A nanobody against a bacterial GAF domain

The surface that this nanobody covered was a patch of helices, a short strand and connecting loops, where hydrophobic side chains lay among charged ones. It belonged to a GAF domain-containing protein from a Thiotrichaceae bacterium. Every structure and every effect on binding described here was computed, and none was measured in the laboratory.

The target sequence: MLILQEITFLISNQASLQQVFKKSLEGIVKGVGFERAMLSLISPDRSHYSARLVLGERSSLLQDYFNFPINEEHDIFSKVLMEGSELLIEDISEAGWRQVTREDFLEKCGANSLIIASLRLGSKAIGFIYADNGVSHQPISAEQYRGFIQFVAQARLAIQVGAASRR

The starting nanobody, of 117 residues: EVQLVESGGGLVQPGGSLRLSCAASGGTSIPYLMGWFRQAPGKEREFVAAIVETINLTAYADSVKGRFTISADNSKNTAYLQMNSLKPEDTAVYYCAKYGSSSGPDWGQGTLVTVSS

Residues are numbered sequentially along each chain, not by an antibody numbering scheme. In the starting model, the binder's CDR2 laid I55 and L57 against the target helix carrying I76 and K79. The binder's L33 in CDR1 and Y99 in CDR3 met another target helix at G96 and W97, with the framework residues F37 and F47 alongside, on the target's A95 and Q99. Elsewhere, the binder's I30 rested on the target's Y145, and the backbone of its G100 hydrogen-bonded to the target's E90. A script chose the substitutions, and each trial was built on and compared with the best design so far.

Trial 1. The substitution A to R at position 59, in CDR2, was predicted to boost binding. The alanine had simply rested against the target's Q99. The arginine reached across to hydrogen-bond with the backbone of the target's loop residue E73, and it also lay against V100. Its long, flexible chain probably suited a spot where a hydrogen-bond acceptor sat beyond alanine's reach. R59 was carried forward.

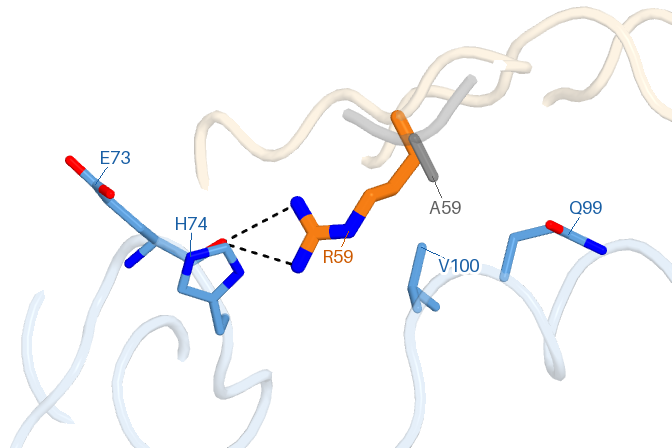
A to R at position 59, with the old side chain in gray, the new one in orange and the target's E73, H74, Q99 and V100 in blue. These views use one predicted model apiece and draw its polar contacts as dashes; some don't hold up in repeat predictions, and the text doesn't count them.

Trial 2. With S to K at position 101, in CDR3, the design was expected to be a much weaker binder. The serine had only grazed the target's L88 and E90. The lysine made a hydrogen bond to E90 through its backbone, but formed no salt bridge with it. These contacts did not explain so large a loss. The serine stayed.

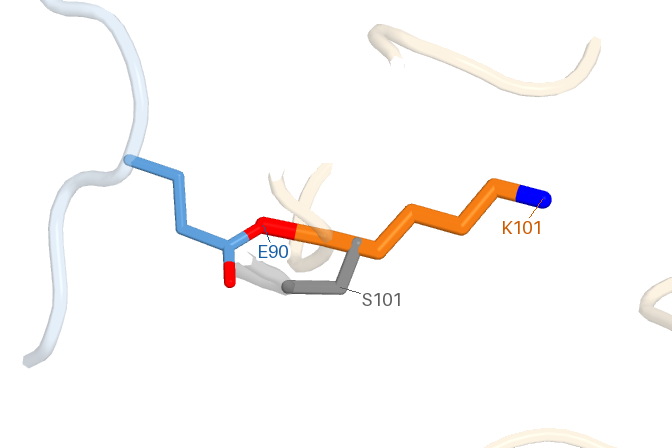
S to K at position 101, shown with the target's E90.

Trial 3. Two CDR3 substitutions, Y to V at position 99 and G to S at position 100, were together predicted to diminish binding sharply. The tyrosine had packed against the target's E94, G96 and W97 and hydrogen-bonded to the backbone of G96, while the glycine's backbone had bonded to E90. The new design could not be placed on the target with confidence. Valine lacks tyrosine's reach and hydroxyl, and serine allows fewer backbone shapes than glycine, so either could have been responsible. Neither was kept.

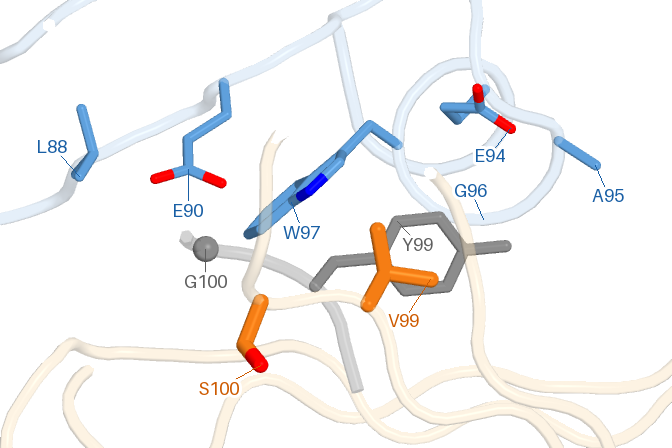
Y to V at position 99 and G to S at position 100, with the target's E90, E94, G96 and W97 among the residues drawn.

Trial 4. L to I at position 57, in CDR2, came with G to Y at position 104, in CDR3, and the pair was expected to hurt badly. The leucine had sat on the target's I76, K79 and V100, whereas the glycine had hardly met E90. No reliable pose emerged afterward. Branching closer to the backbone may have spoiled the fit at 57, or a large ring may have disturbed CDR3, but the trial could not separate the two. Both were dropped.

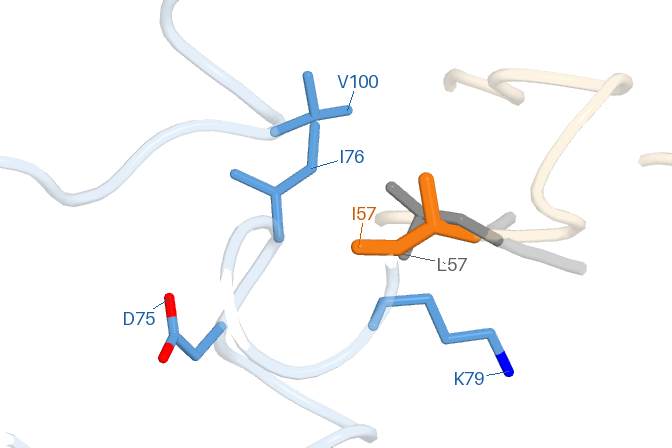
L to I at position 57, beside the target's D75, I76, K79 and V100.

Trial 5. On its own, L to F at position 33, in CDR1, was predicted to diminish binding greatly. The leucine had fitted against the target's G96, W97 and V100, and with phenylalanine the model found no convincing arrangement of the complex. Both side chains are hydrophobic, so the likely trouble was shape, with a larger, rigid ring in a space that suited leucine. L33 remained.

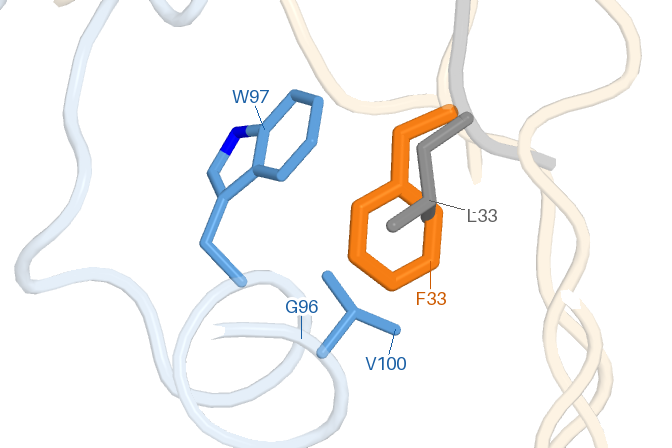
L to F at position 33, facing the target's G96, W97 and V100.

Trial 6. Combining T to R at position 54, in CDR2, with P to A at position 105, in CDR3, gave what was expected to be a stronger binder. The threonine had only brushed the target's E83 and S85. The arginine packed against S85, hydrogen-bonded to it and formed a salt bridge with E86. Meanwhile, the alanine gave up most of the proline's contact with the target's E94. A positive charge beside an acidic strand residue was an appealing explanation, although neither substitution was tested alone. Both went forward.

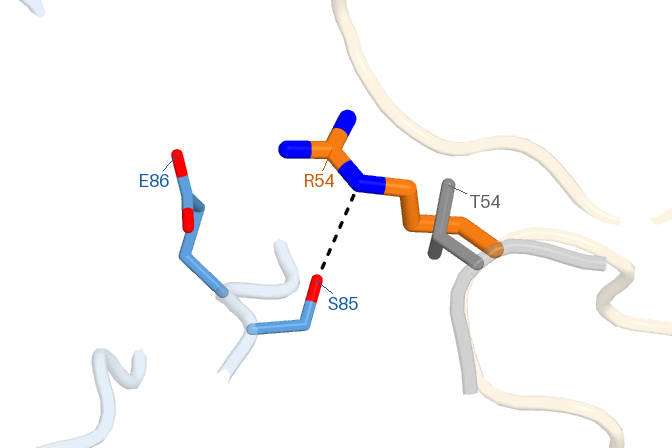
T to R at position 54, with the target's S85 and E86.

Trial 7. L to F at position 57 was predicted to leave binding about the same. The ring kept the leucine's contacts with the target's I76, K79 and V100 and extended to H74 and D75. Nearby, the binder's R59 gained a hydrogen bond to the backbone of the target's Q99, while the binder's N56 lost its backbone bond to K79. The gains and the loss may have offset each other, and the leucine was retained.

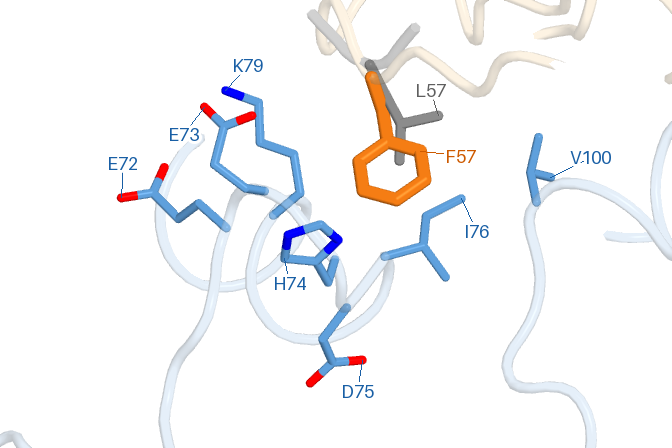
L to F at position 57, with target residues including H74, D75, I76, K79 and V100.

Trial 8. A design carrying R to S at position 54 and Y to S at position 99 was expected to be a far weaker binder. S54 lost the arginine's bonds to the target's S85 and E86. S99 met the target's I89 in place of E94, G96 and W97. The whole nanobody shifted, so that its L33 left the target's G96, its I55 left I76, and its F37 moved from A95 to W97. Removing two long side chains seemed to have unseated it, though the share of each was unknown. The best design so far was unchanged.

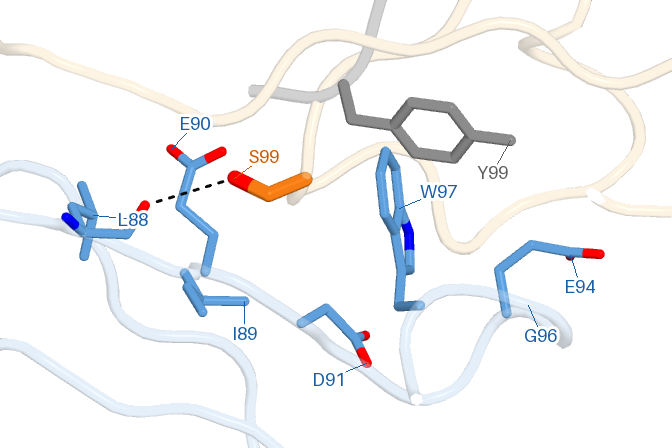
Y to S at position 99, with target residues including I89, E94, G96 and W97.

Trial 9. The substitution V to I at position 52, in CDR2, was expected to help. The valine had fallen just short of the target's L87 and W97, and the isoleucine packed against both, although the binder's I55 lost touch with I76. The extra carbon probably filled a small hydrophobic gap while preserving valine's branched shape. I52 was adopted.

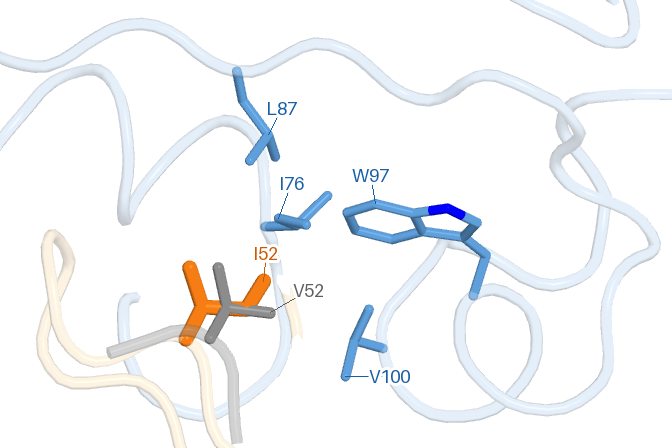
V to I at position 52, among the target's I76, L87, W97 and V100.

Trial 10. L to F at position 57, now made with I52 in place, was predicted to diminish binding. The ring again covered the leucine's target partners, I76, K79 and V100, and added D75. The binder's R59, however, gave up its hydrogen bond to the backbone of the target's E73 and bonded to the backbones of H74 and Q99. Since the same substitution had been neutral with valine at 52, the isoleucine may have left less room to accommodate a ring. L57 stayed.

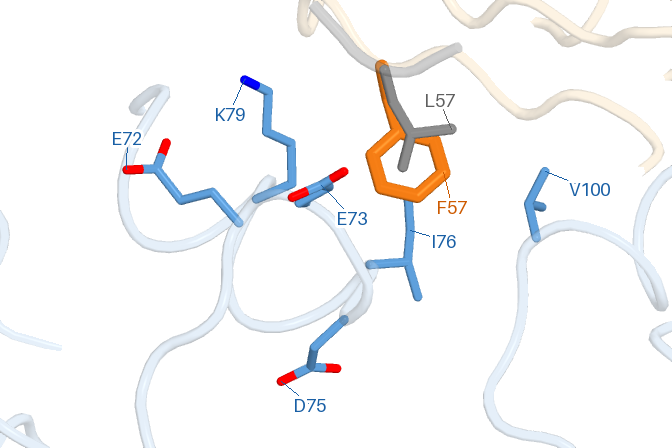
L to F at position 57, with target residues including E73, D75, I76, K79 and V100.

Trial 11. Making the substitution R to N at position 59 was expected to hurt. The asparagine hydrogen-bonded to the backbone of the target's Q99, but it lost the arginine's bond to E73 and its packing on V100. The binder's I55 regained the target's I76, apparently without making up the difference. A shorter, neutral side chain seemed a poor replacement for one that reached the E73 loop, and R59 was kept.

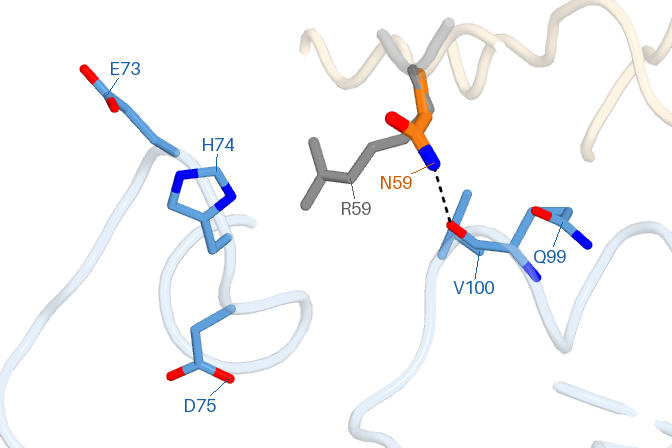
R to N at position 59, near the target's E73, H74, D75, Q99 and V100.

Trial 12. I to V at position 30, in CDR1, made no real difference to predicted binding. Valine rested on the target's Y145 just as isoleucine had, which suggested that the extra carbon contributed little here. The substitution was not taken up.

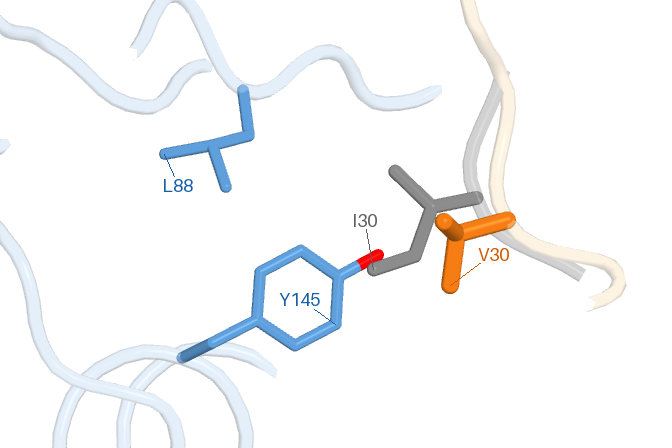
I to V at position 30, with the target's L88 and Y145.

Trial 13. With R to Y at position 59, the nanobody was expected to be a much weaker binder. The arginine had linked the target's E73 backbone and V100, whereas the tyrosine variant had no trustworthy pose. Tyrosine is large and can donate a hydrogen bond, so those properties were evidently not enough. Taken with alanine and asparagine, this suggested a preference for reach combined with flexibility, and perhaps for positive charge. The arginine remained.

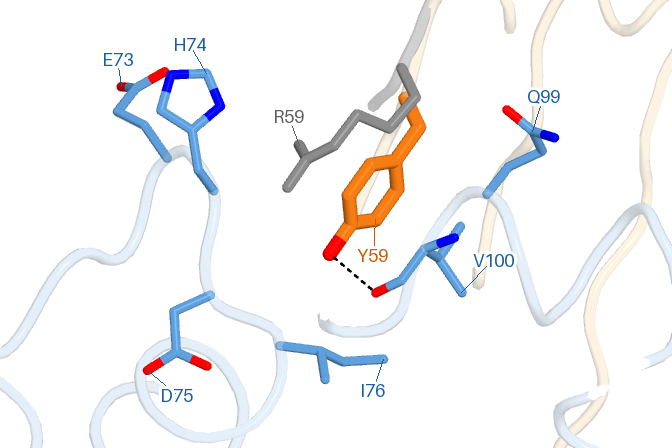
R to Y at position 59, with target residues including E73, H74, Q99 and V100.

Trial 14. Y to A at position 99 and S to W at position 102, both in CDR3, were jointly predicted to diminish binding severely. The serine had barely reached the target's L88 and I140. The tryptophan spread over L88, E90, S141, A142 and Y145, with hydrogen bonds to E90 and the backbone of I140. The alanine still touched E94 and W97 but lost the tyrosine's hold on G96. The binder's G100 also lost its bond to E90, and its I55 left K79 and E83, even as I55 gained I76 and R59 gained H74. A broad new patch apparently did not compensate for disrupting the established ones, though neither substitution could be blamed alone. Both were discarded.

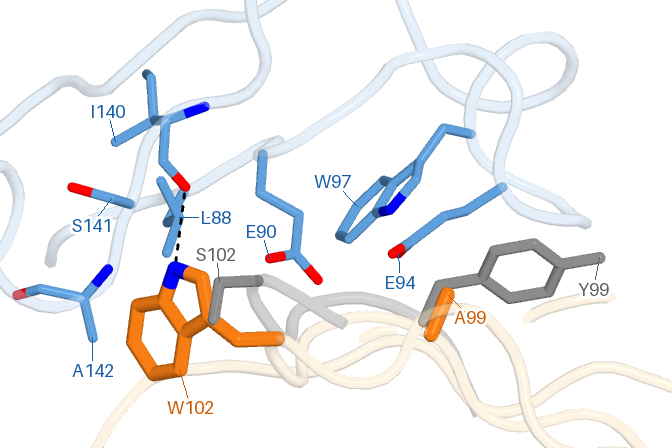
S to W at position 102 and Y to A at position 99, with target residues including L88, E90, E94, W97 and I140.

Trial 15. I to R at position 30, together with I to L at position 55, was predicted to boost binding. The arginine packed on the target's Y145, as the isoleucine had. L55 kept the backbone hydrogen bond to the target's K79 and the contact with V80, but no longer packed against K79 or E83. The binder's I52 also lost the target's W97, and its R59 lost V100. The contacts therefore did not account for the gain. Added positive charge might have suited this acidic surface, but the credit could not be divided. Both substitutions were carried forward.

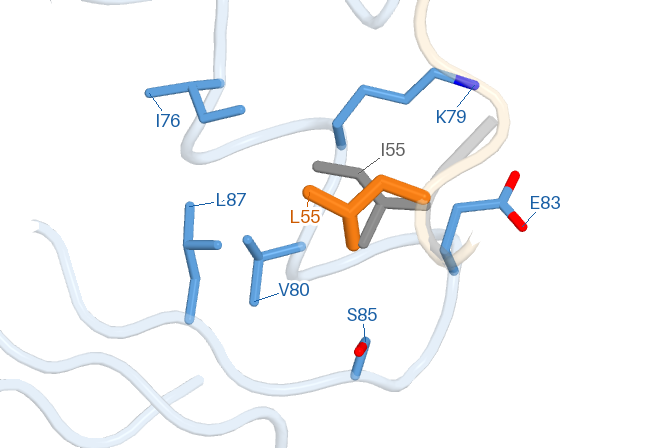
I to L at position 55, with target residues including K79, V80 and E83.

Trial 16. G to E at position 104 was expected neither to help nor to hurt. The glycine had lain at the fringe of the target's E90 and E94, and the glutamate made no consistent contact, perhaps because like charges kept it away. The binder's R30 picked up a salt bridge with the target's E90, without a clear predicted benefit. The glycine stayed.

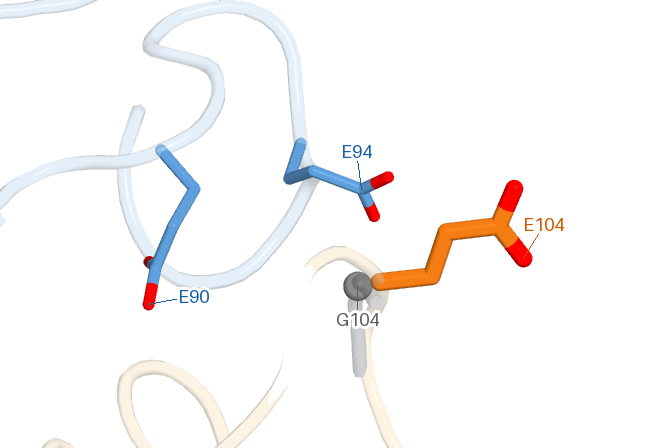
G to E at position 104, near the target's E90 and E94.

The best design overall was the one from trial 15, which differed from the start by R30, I52, R54, L55, R59 and A105. It was expected to be a far stronger binder than the starting nanobody, and its interface was modelled with confidence.

Its sequence: EVQLVESGGGLVQPGGSLRLSCAASGGTSRPYLMGWFRQAPGKEREFVAAIIERLNLTRYADSVKGRFTISADNSKNTAYLQMNSLKPEDTAVYYCAKYGSSSGADWGQGTLVTVSS

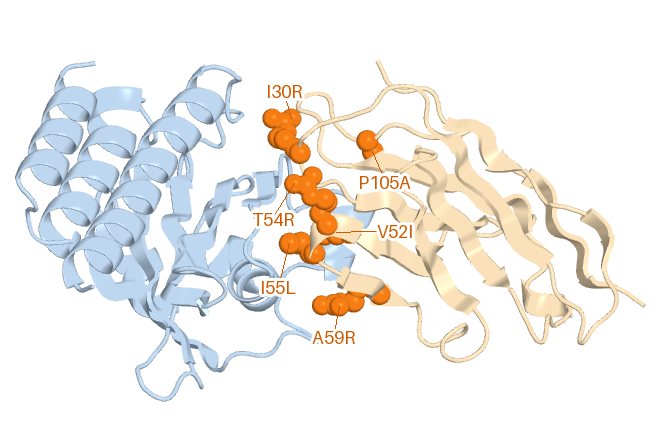
The whole final complex, with the target in pale blue, the binder in pale orange and the side chains that differ from the start as orange spheres.

What did the predictions favor against this target? At the center, they favored the binder's L33 and Y99 over the target's G96 and W97, with the framework's F37 and F47 on A95 and Q99 and the backbone of the binder's G100 bonded to E90. Every design lacking Y99 fared far worse, although each also carried another substitution. In CDR2, they favored leucine at 57 against the target's K79 and V100, backbone hydrogen bonds from positions 55 and 56 to K79, and a long, flexible arginine at 59 reaching the E73 backbone.

Isoleucine was preferred to valine at 52, and arginine at 54 and leucine at 55 each arrived as half of a favorable pair. The contacts first seen for I52 and R54 did not stand out in the final model, so those explanations remained tentative. Position 30 was more permissive, with isoleucine, valine and arginine all resting on the target's Y145.

The predictions argued against aromatic rings at 33 and 59, and at 57 once I52 was present, as well as against lysine at 101 and small replacements for Y99. On the whole, they favored preserving the fit of the central hydrophobic and aromatic side chains, with arginines around them on this acidic surface, and additional contacts alone were no guarantee of stronger predicted binding.